The target is the Stage 0 sporulation protein A homolog from Ruminococcus.

Target sequence: MSRILVVDDDSMAVRMIGFILKKSGHDCLSASSGAQGMALLKSENPDLMLLDVEMPGENGFEVLEALRRESGISDAKVCLMSGTVTDDLRERAEKLGTVGFISKPVSAQELMQVLSRTEI

Starting minibinder sequence: SLRERFRAGLVYLFYQLFLKRAARSGEKGEEEEIRRRARARAEKAFEDWARFYSVRELAELLRLLQQ

Modelled complex:
Amino acid sequence: MSRILVVDDDSMAVRMIGFILKKSGHDCLSASSGAQGMALLKSENPDLMLLDVEMPGENGFEVLEALRRESGISDAKVCLMSGTVTDDLRERAEKLGTVGFISKPVSAQELMQVLSRTEI
Amino acid sequence: SLRERFRAGLVYLFYQLFLKRAARSGEKGEEEEIRRRARARAEKAFEDWARFYSVRELAELLRLLQQ
Repeated sequence: MSRILVVDDDSMAVRMIGFILKKSGHDCLSASSGAQGMALLKSENPDLMLLDVEMPGENGFEVLEALRRESGISDAKVCLMSGTVTDDLRERAEKLGTVGFISKPVSAQELMQVLSRTEI
Repeated sequence: SLRERFRAGLVYLFYQLFLKRAARSGEKGEEEEIRRRARARAEKAFEDWARFYSVRELAELLRLLQQ
């Protein structure tokens, strides 16, 4: 059993992802903003963060860049989620050390593949 | 049938989700085309989920999403 943090402002998306995670035997936390997500990374030390790129007023890539510079959380395992996934964005995500970069809306199949790859 | 009833409910909710995402991203084009694409994505999403979950689990998901 692992603890997974979902950072997404859309409550329906969070519930869908939470359903998949619970059926796979994982504990789920949620945050509705990058700031809340970073705070939970520090306080709860989850095994994986699923981070939405497109949130109102912020960019998940910028959140990821900030956390990579912050002592104590710079090596957190992060998978990005985006409605747009291009080769350029994949390369950017890879340079920041993500464990995955998946398209939204999140499918059960895609999420389970990420979990399998990260041995979670 | 119960399966068809759960399909209709979940496809509708997925459709609303895809419409919301399209509006947020500023997707351009004819409104009719945007809706058609969202419906197709919603139906594909249901098929993907139905491969992994039983009818009972899909009913559970529908109840969860309607809260």

Every structure and binding outcome described here is computed, not measured in an experiment.

The first round makes the substitution Y53Q in a binder loop, where Tyr53 rests against the target's Phe19, Lys23 and Ala108. The Y53Q variant is predicted to bind far more weakly than the starting design, which remains the current lead. The variant cannot be placed on the target with confidence, so there are no new contacts to read. Presumably a flexible, polar glutamine is a poor stand-in for a broad ring on this largely nonpolar surface.

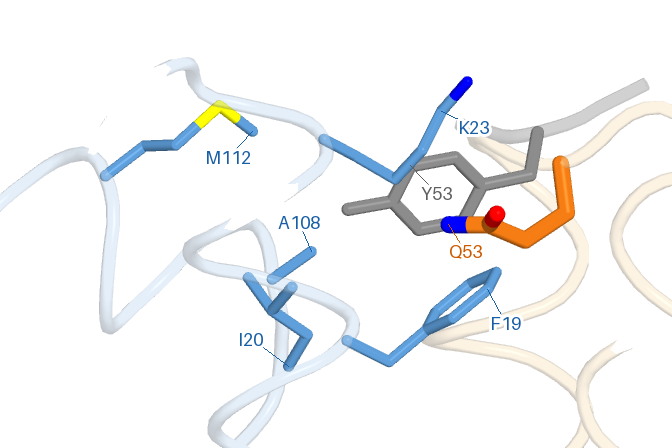
Binder substitution Y53Q, with the old side chain in gray, the new one in orange, and target Phe19, Ile20, Lys23, Ala108 and Met112 in blue. Dashes in these pictures mark polar contacts in a single prediction; some don't hold up in repeat predictions, and the text doesn't count them.

Next is F18I, in the binder's first helix, where Phe18 lies on the target's Pro105. Grafting it onto the current lead improves the modelled grip, and it is carried forward. Ile18 still covers the proline, while binder Arg41 and Trp49 gain hydrogen bonds to the target backbone at Lys104 and Val106, respectively. The smaller side chain may let the binder settle better against this loop.

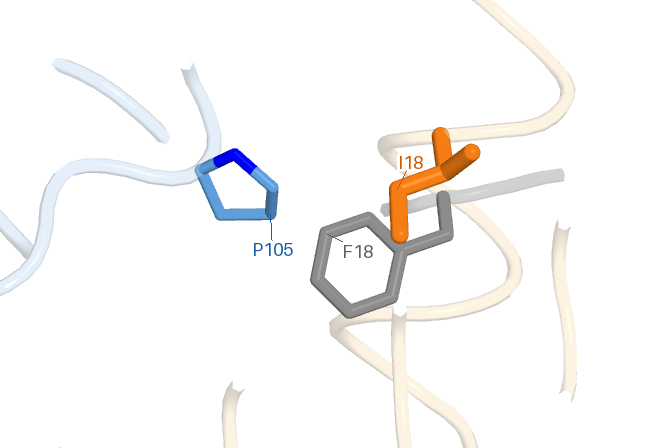
Binder substitution F18I beside target Pro105.

Y53L returns to the loop tyrosine that touches the target's Phe19, Lys23 and Ala108. In the prediction, this mutant looks like a step backward. Leu53 reaches only Phe19, binder Trp49 loses its own contact with that ring, and binder Glu60 loses its salt bridge to target Lys23. Taken with the glutamine result, this suggests that the position needs the tyrosine's reach and flat face as well as nonpolar character.

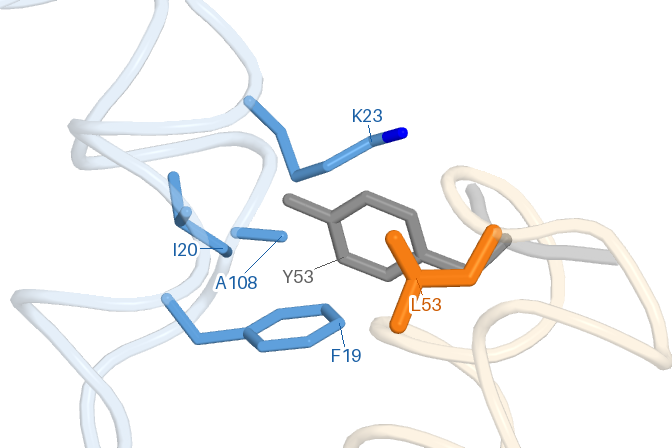
Binder substitution Y53L with target Phe19, Ile20, Lys23 and Ala108.

In the binder's second helix, A45L replaces an alanine that only grazes the target's Pro105. Here the substitution raises predicted binding, and it joins the current lead. Leu45 sits against target Pro105 and Ser107. Binder Asp48 now meets Ser107 and hydrogen-bonds to the backbone of target Ala108, and binder Leu17 picks up target Met16, although Tyr53 of the binder loses Ala108. The leucine probably fills empty space and helps seat the next turn of its helix.

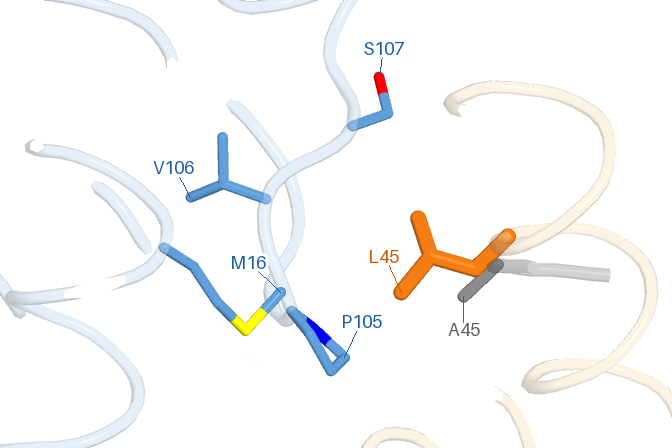
Binder substitution A45L with target Met16, Pro105, Val106 and Ser107.

E57G, in the binder's third helix, removes a glutamate that lies along the target's Lys23 and forms a salt bridge with it. All told, the variant is expected to bind about as well as the current lead, which keeps Glu57. The glycine merely brushes target Phe19. The lost ion pair may be worth little because binder Glu60 also pairs with that lysine.

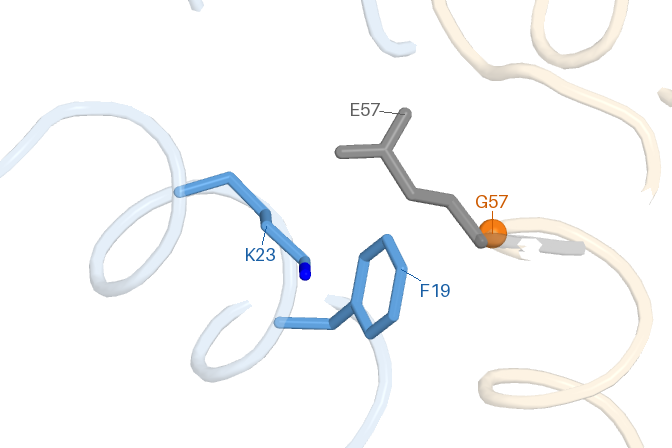
Binder substitution E57G near target Phe19 and Lys23.

One turn along, L61Y changes a leucine that leans on the target's Phe19. In this variant, the binder's computed hold is far weaker. Tyr61 touches both Met16 and Phe19 of the target, but its neighbours suffer: binder Glu60 leaves Phe19, and binder Leu64 loses its packing and backbone hydrogen bond with target Arg15. The ring seems too large for the space and may prop the third helix away.

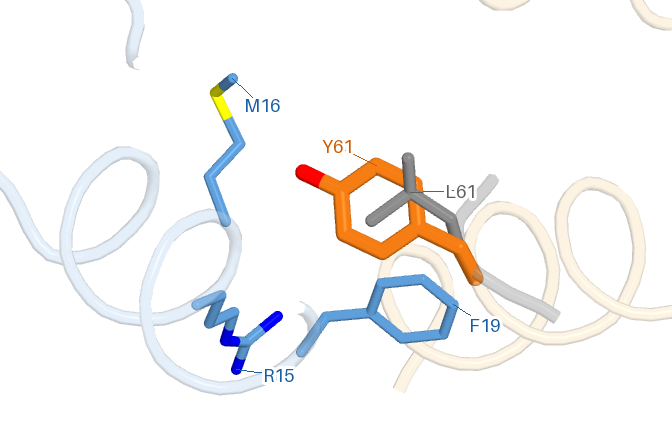
Binder substitution L61Y with target Arg15, Met16 and Phe19.

The next round tries R24L in the first helix. Binder Arg24 forms a salt bridge with the target's Asp9, hydrogen-bonds to its backbone at Glu54 and lies against its Pro56. The R24L variant is predicted to bind on par with the current lead and is not adopted. Leu24 makes no lasting contact, and binder Leu17 slips off target Met16. Perhaps the arginine's polar interactions only just repay the cost of ordering it and stripping away its water.

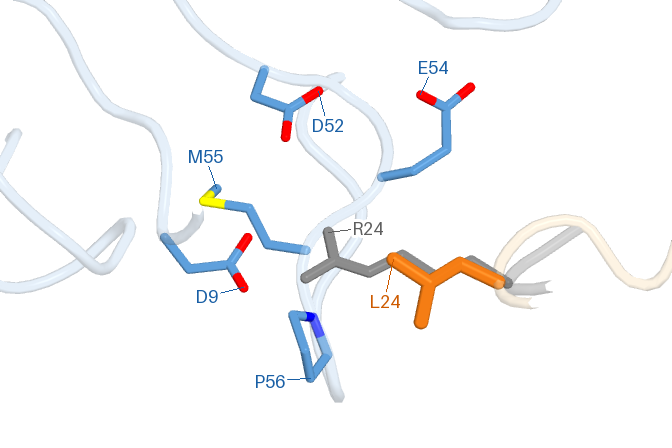
Binder substitution R24L with target Asp9, Asp52, Glu54, Met55 and Pro56.

E60A shortens the other third-helix glutamate, which pairs with the target's Lys23 and rests on its Phe19. Putting it into the current lead leaves the modelled grip essentially unchanged, so Glu60 stays. Ala60 scarcely reaches Phe19, and binder Leu13 loses contact with target Met12. Either glutamate appears dispensable while the other is present, which does not mean that both could go.

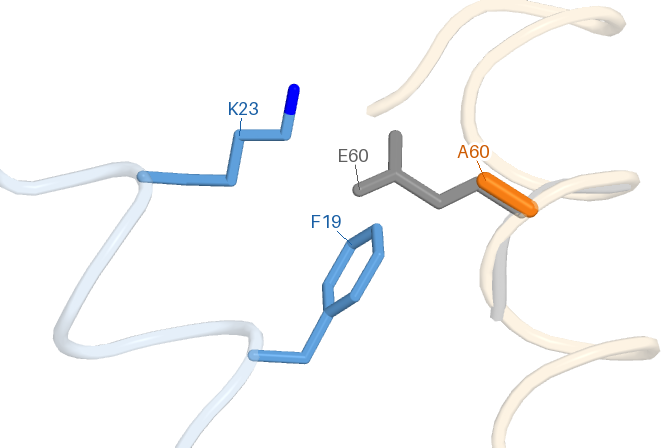
Binder substitution E60A near target Phe19 and Lys23.

D48Q alters the second-helix aspartate that sits on the target's Ser107 and hydrogen-bonds to its backbone at Ala108 and Gln109. As modelled, the mutant looks like a setback. Gln48 keeps the serine contact but loses those bonds. Binder Arg41 also loses its bond to target Lys104, though binder Tyr53 regains Ala108. Ala108 and Gln109 begin a target helix, whose exposed backbone NH groups probably prefer a short, negatively charged partner to a longer, neutral one.

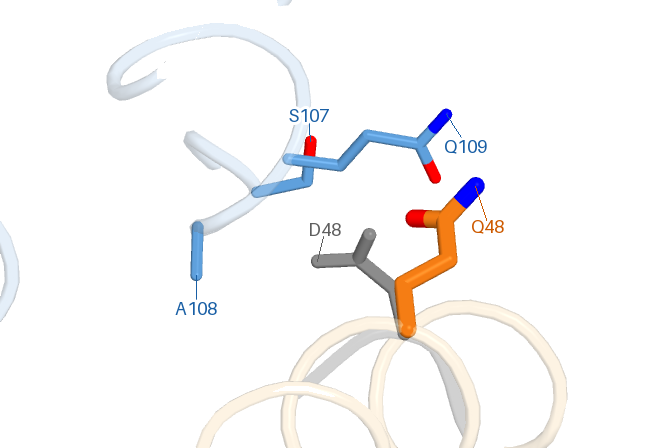
Binder substitution D48Q with target Ser107, Ala108 and Gln109.

Further along the same binder helix, R51L replaces an arginine that hydrogen-bonds to the target's Gln109. Here predicted binding holds steady, and the current lead is retained. Leu51 has no persistent partner, while binder Trp49 gains a contact with target Ala108. The arginine's hydrogen bond likely contributes little, or the new packing offsets its loss.

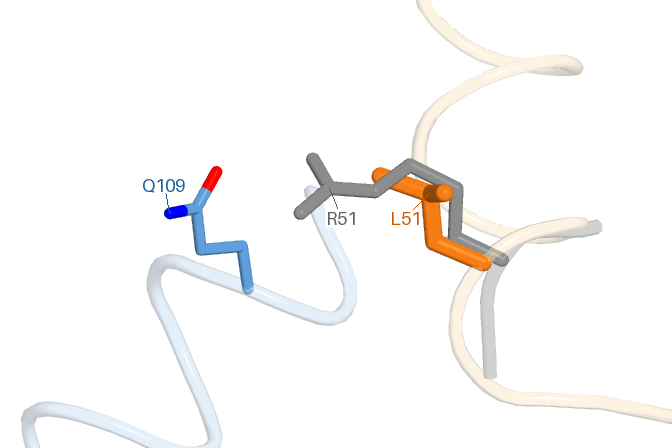
Binder substitution R51L beside target Gln109.

D48T revisits binder Asp48, with its contact on target Ser107 and its bonds to the backbone of Ala108 and Gln109. Overall, the variant is expected to bind more weakly. Thr48 only skims the serine and makes neither bond, and binder Tyr53 again recovers Ala108. With both a long and a short neutral side chain falling behind, aspartate's charge and geometry seem to matter more than polarity alone.

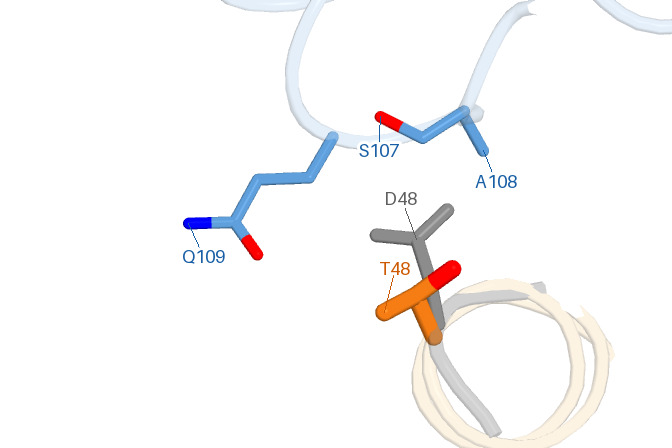
Binder substitution D48T with target Ser107, Ala108 and Gln109.

Near the end of the third helix comes L64E. Binder Leu64 lies against the target's Arg15 and Phe19, and its backbone hydrogen-bonds to that arginine. In the L64E variant, the computed hold is about the same, and the leucine is kept. Glu64 loses the packing but preserves the backbone bond, which needs no particular side chain. That packing is probably of modest value, or is made up for by attraction to the nearby arginine.

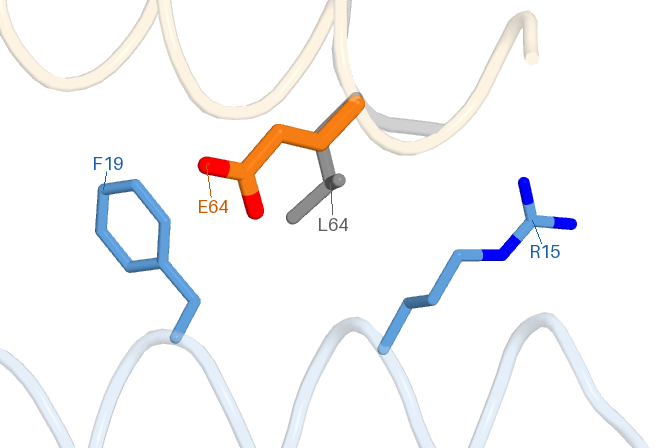
Binder substitution L64E near target Arg15 and Phe19.

Back in the first helix, R21N replaces an arginine that forms salt bridges with the target's Asp52 and Glu54 and bonds to the Glu54 backbone. It also presses against target Lys104, close to that residue's positive charge. The R21N variant is predicted to bind more strongly and becomes the current lead. Asn21 keeps only the Lys104 contact, binder Ser25 settles onto Glu54, and binder Leu17 leaves target Met16. Relief from charge repulsion, perhaps with less crowding, seems to outweigh the lost salt bridges.

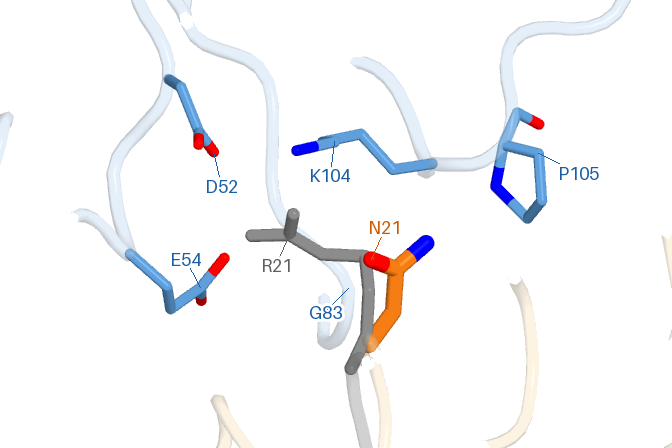
Binder substitution R21N with target Asp52, Glu54, Gly83, Lys104 and Pro105.

L17W changes a first-helix leucine that now rests on the target's Pro105. Grafting it onto the current lead greatly loosens the modelled grip. Trp17 spreads over target Asp10, Met12, Ala13, Met16 and Pro105 and hydrogen-bonds to Asp10, while binder Leu65 gains target Arg15. These added contacts do not explain the result. The bulky indole may strain the fit or shield the aspartate from water.

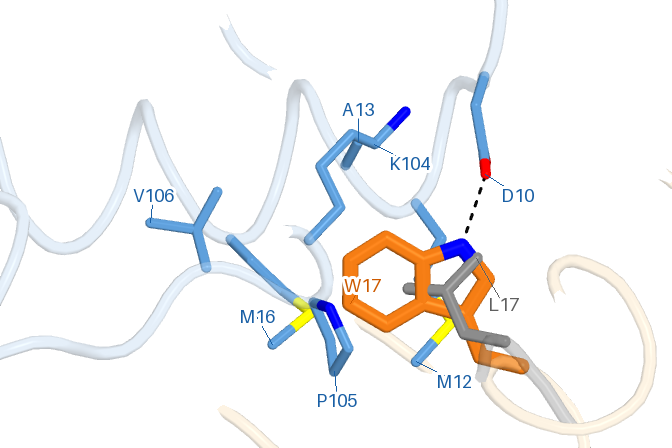
Binder substitution L17W with target Asp10, Met12, Ala13, Met16, Lys104, Pro105 and Val106.

L45A restores the original alanine where binder Leu45 covers the target's Pro105 and Ser107. By the prediction, this mutant looks like a step down. Ala45 hardly meets the proline, and binder Asp48 loses both its serine contact and its bonds to the target backbone. Binder Leu17 and Tyr53 regain target Met16 and Ala108, respectively, without making up the difference. This supports the idea that Leu45 both fills space and positions Asp48.

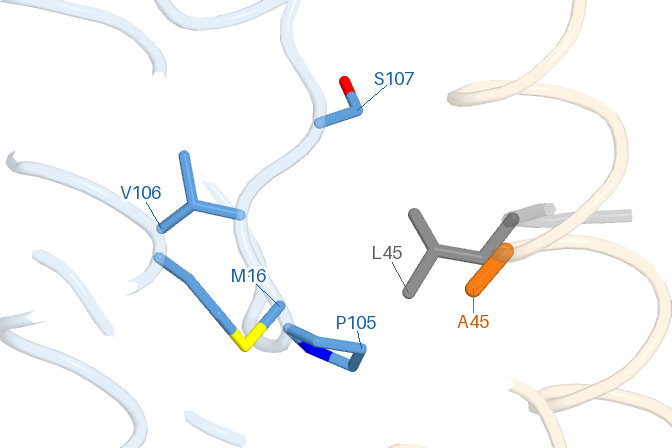
Binder substitution L45A with target Met16, Pro105, Val106 and Ser107.

I18F puts phenylalanine back where binder Ile18 touches the target's Pro105. Here computed binding stays level, and the current lead keeps its isoleucine. Phe18 covers the same proline, but binder Arg41 loses its bond to the backbone of target Lys104. Isoleucine's earlier advantage therefore seems to depend on context, and may matter less with Leu45 and Asn21 present in the binder.

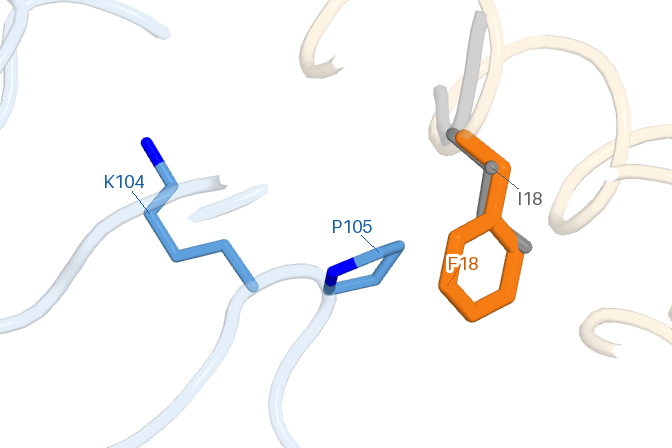
Binder substitution I18F near target Lys104 and Pro105.

N21K places lysine where binder Asn21 lies against the target's Lys104. On balance, the variant is expected to bind less tightly. Lys21 recovers the salt bridges to target Asp52 and Glu54 and the bond to the Glu54 backbone, and it touches target Gly83 and Lys104. It also brings a positive charge back beside Lys104. Since arginine and lysine both trail asparagine, a long, positive side chain probably costs more here than its ion pairs return.

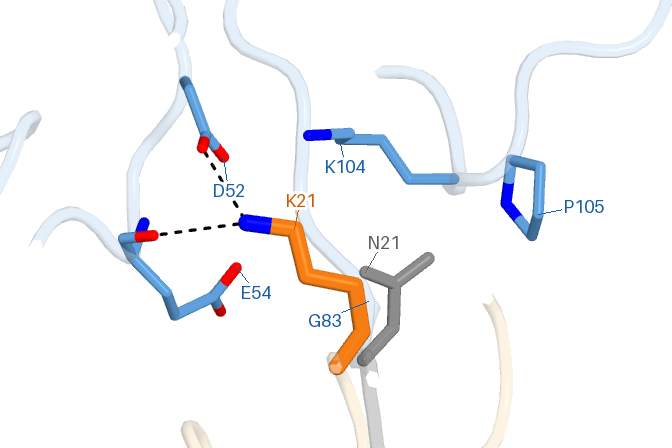
Binder substitution N21K with target Asp52, Glu54, Gly83, Lys104 and Pro105.

L61I exchanges the third-helix leucine on the target's Phe19 for its isomer. In this variant, the binder's predicted hold is weaker. Ile61 still meets Phe19, but binder Trp49 no longer does. Binder Arg51 and Phe52 lose target Gln109, Phe52 picks up target Ile20 and Lys23, and binder Leu17 regains target Met16. Branching closer to the backbone apparently rearranges the surrounding packing, so shape seems to count here as well as size.

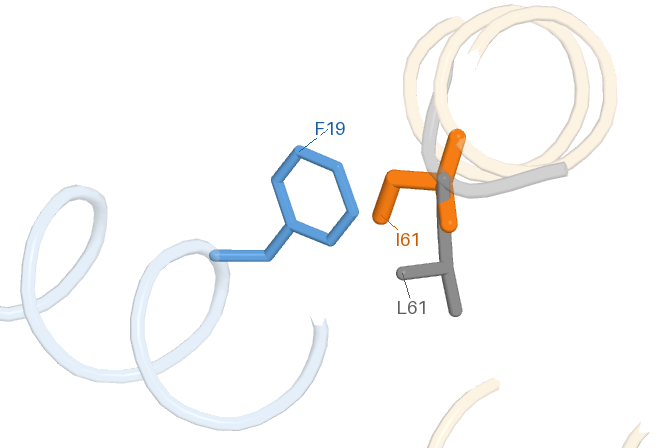
Binder substitution L61I beside target Phe19.

The best design of the series carries F18I, R21N and A45L. Its interface is modelled with confidence, and it is predicted to bind far better than the starting design.

Final sequence: SLRERFRAGLVYLFYQLILKNAARSGEKGEEEEIRRRARARAEKLFEDWARFYSVRELAELLRLLQQ

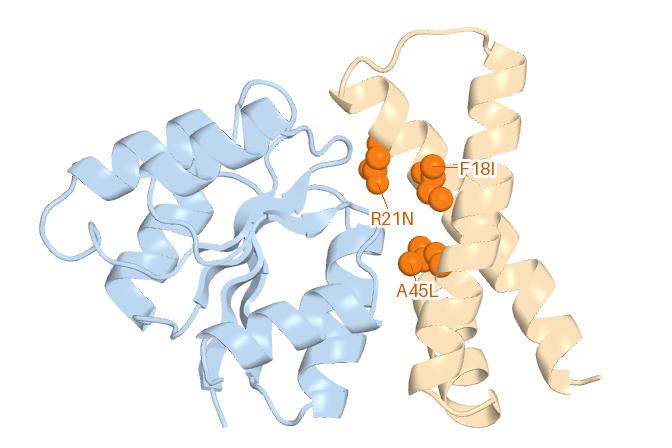
The whole final complex, with the target in pale blue, the binder in pale orange and the side chains that differ from the start as orange spheres.

The predictions favor a binder that covers the target's helical patch of Met16, Phe19 and Ile20 with closely fitted nonpolar side chains. On the binder, that means tyrosine at 53 over glutamine or leucine, and leucine at 61 over tyrosine or isoleucine. Binder Phe14, Trp49, Phe52 and Leu65 also line this patch and its surroundings, although no round tests them.

Along the target's stretch from Lys104 to Gln109, the preferred binder has a space-filling leucine at 45 and an aspartate at 48 to accept backbone hydrogen bonds. Facing target Pro105, binder position 18 takes isoleucine or, in the final context, phenylalanine, while position 17 does far better with leucine than with tryptophan. At binder position 21, the small, neutral asparagine is favored, despite the acidic target residues nearby. Binder positions 24, 51, 57, 60 and 64 each tolerate the one substitution tried, so their side chains appear individually less important. What the predictions disfavor is added bulk at 17 or 61, loss of the ring at 53, loss of the backbone bonds made by 48, and a positive charge at 21 beside the target's Lys104.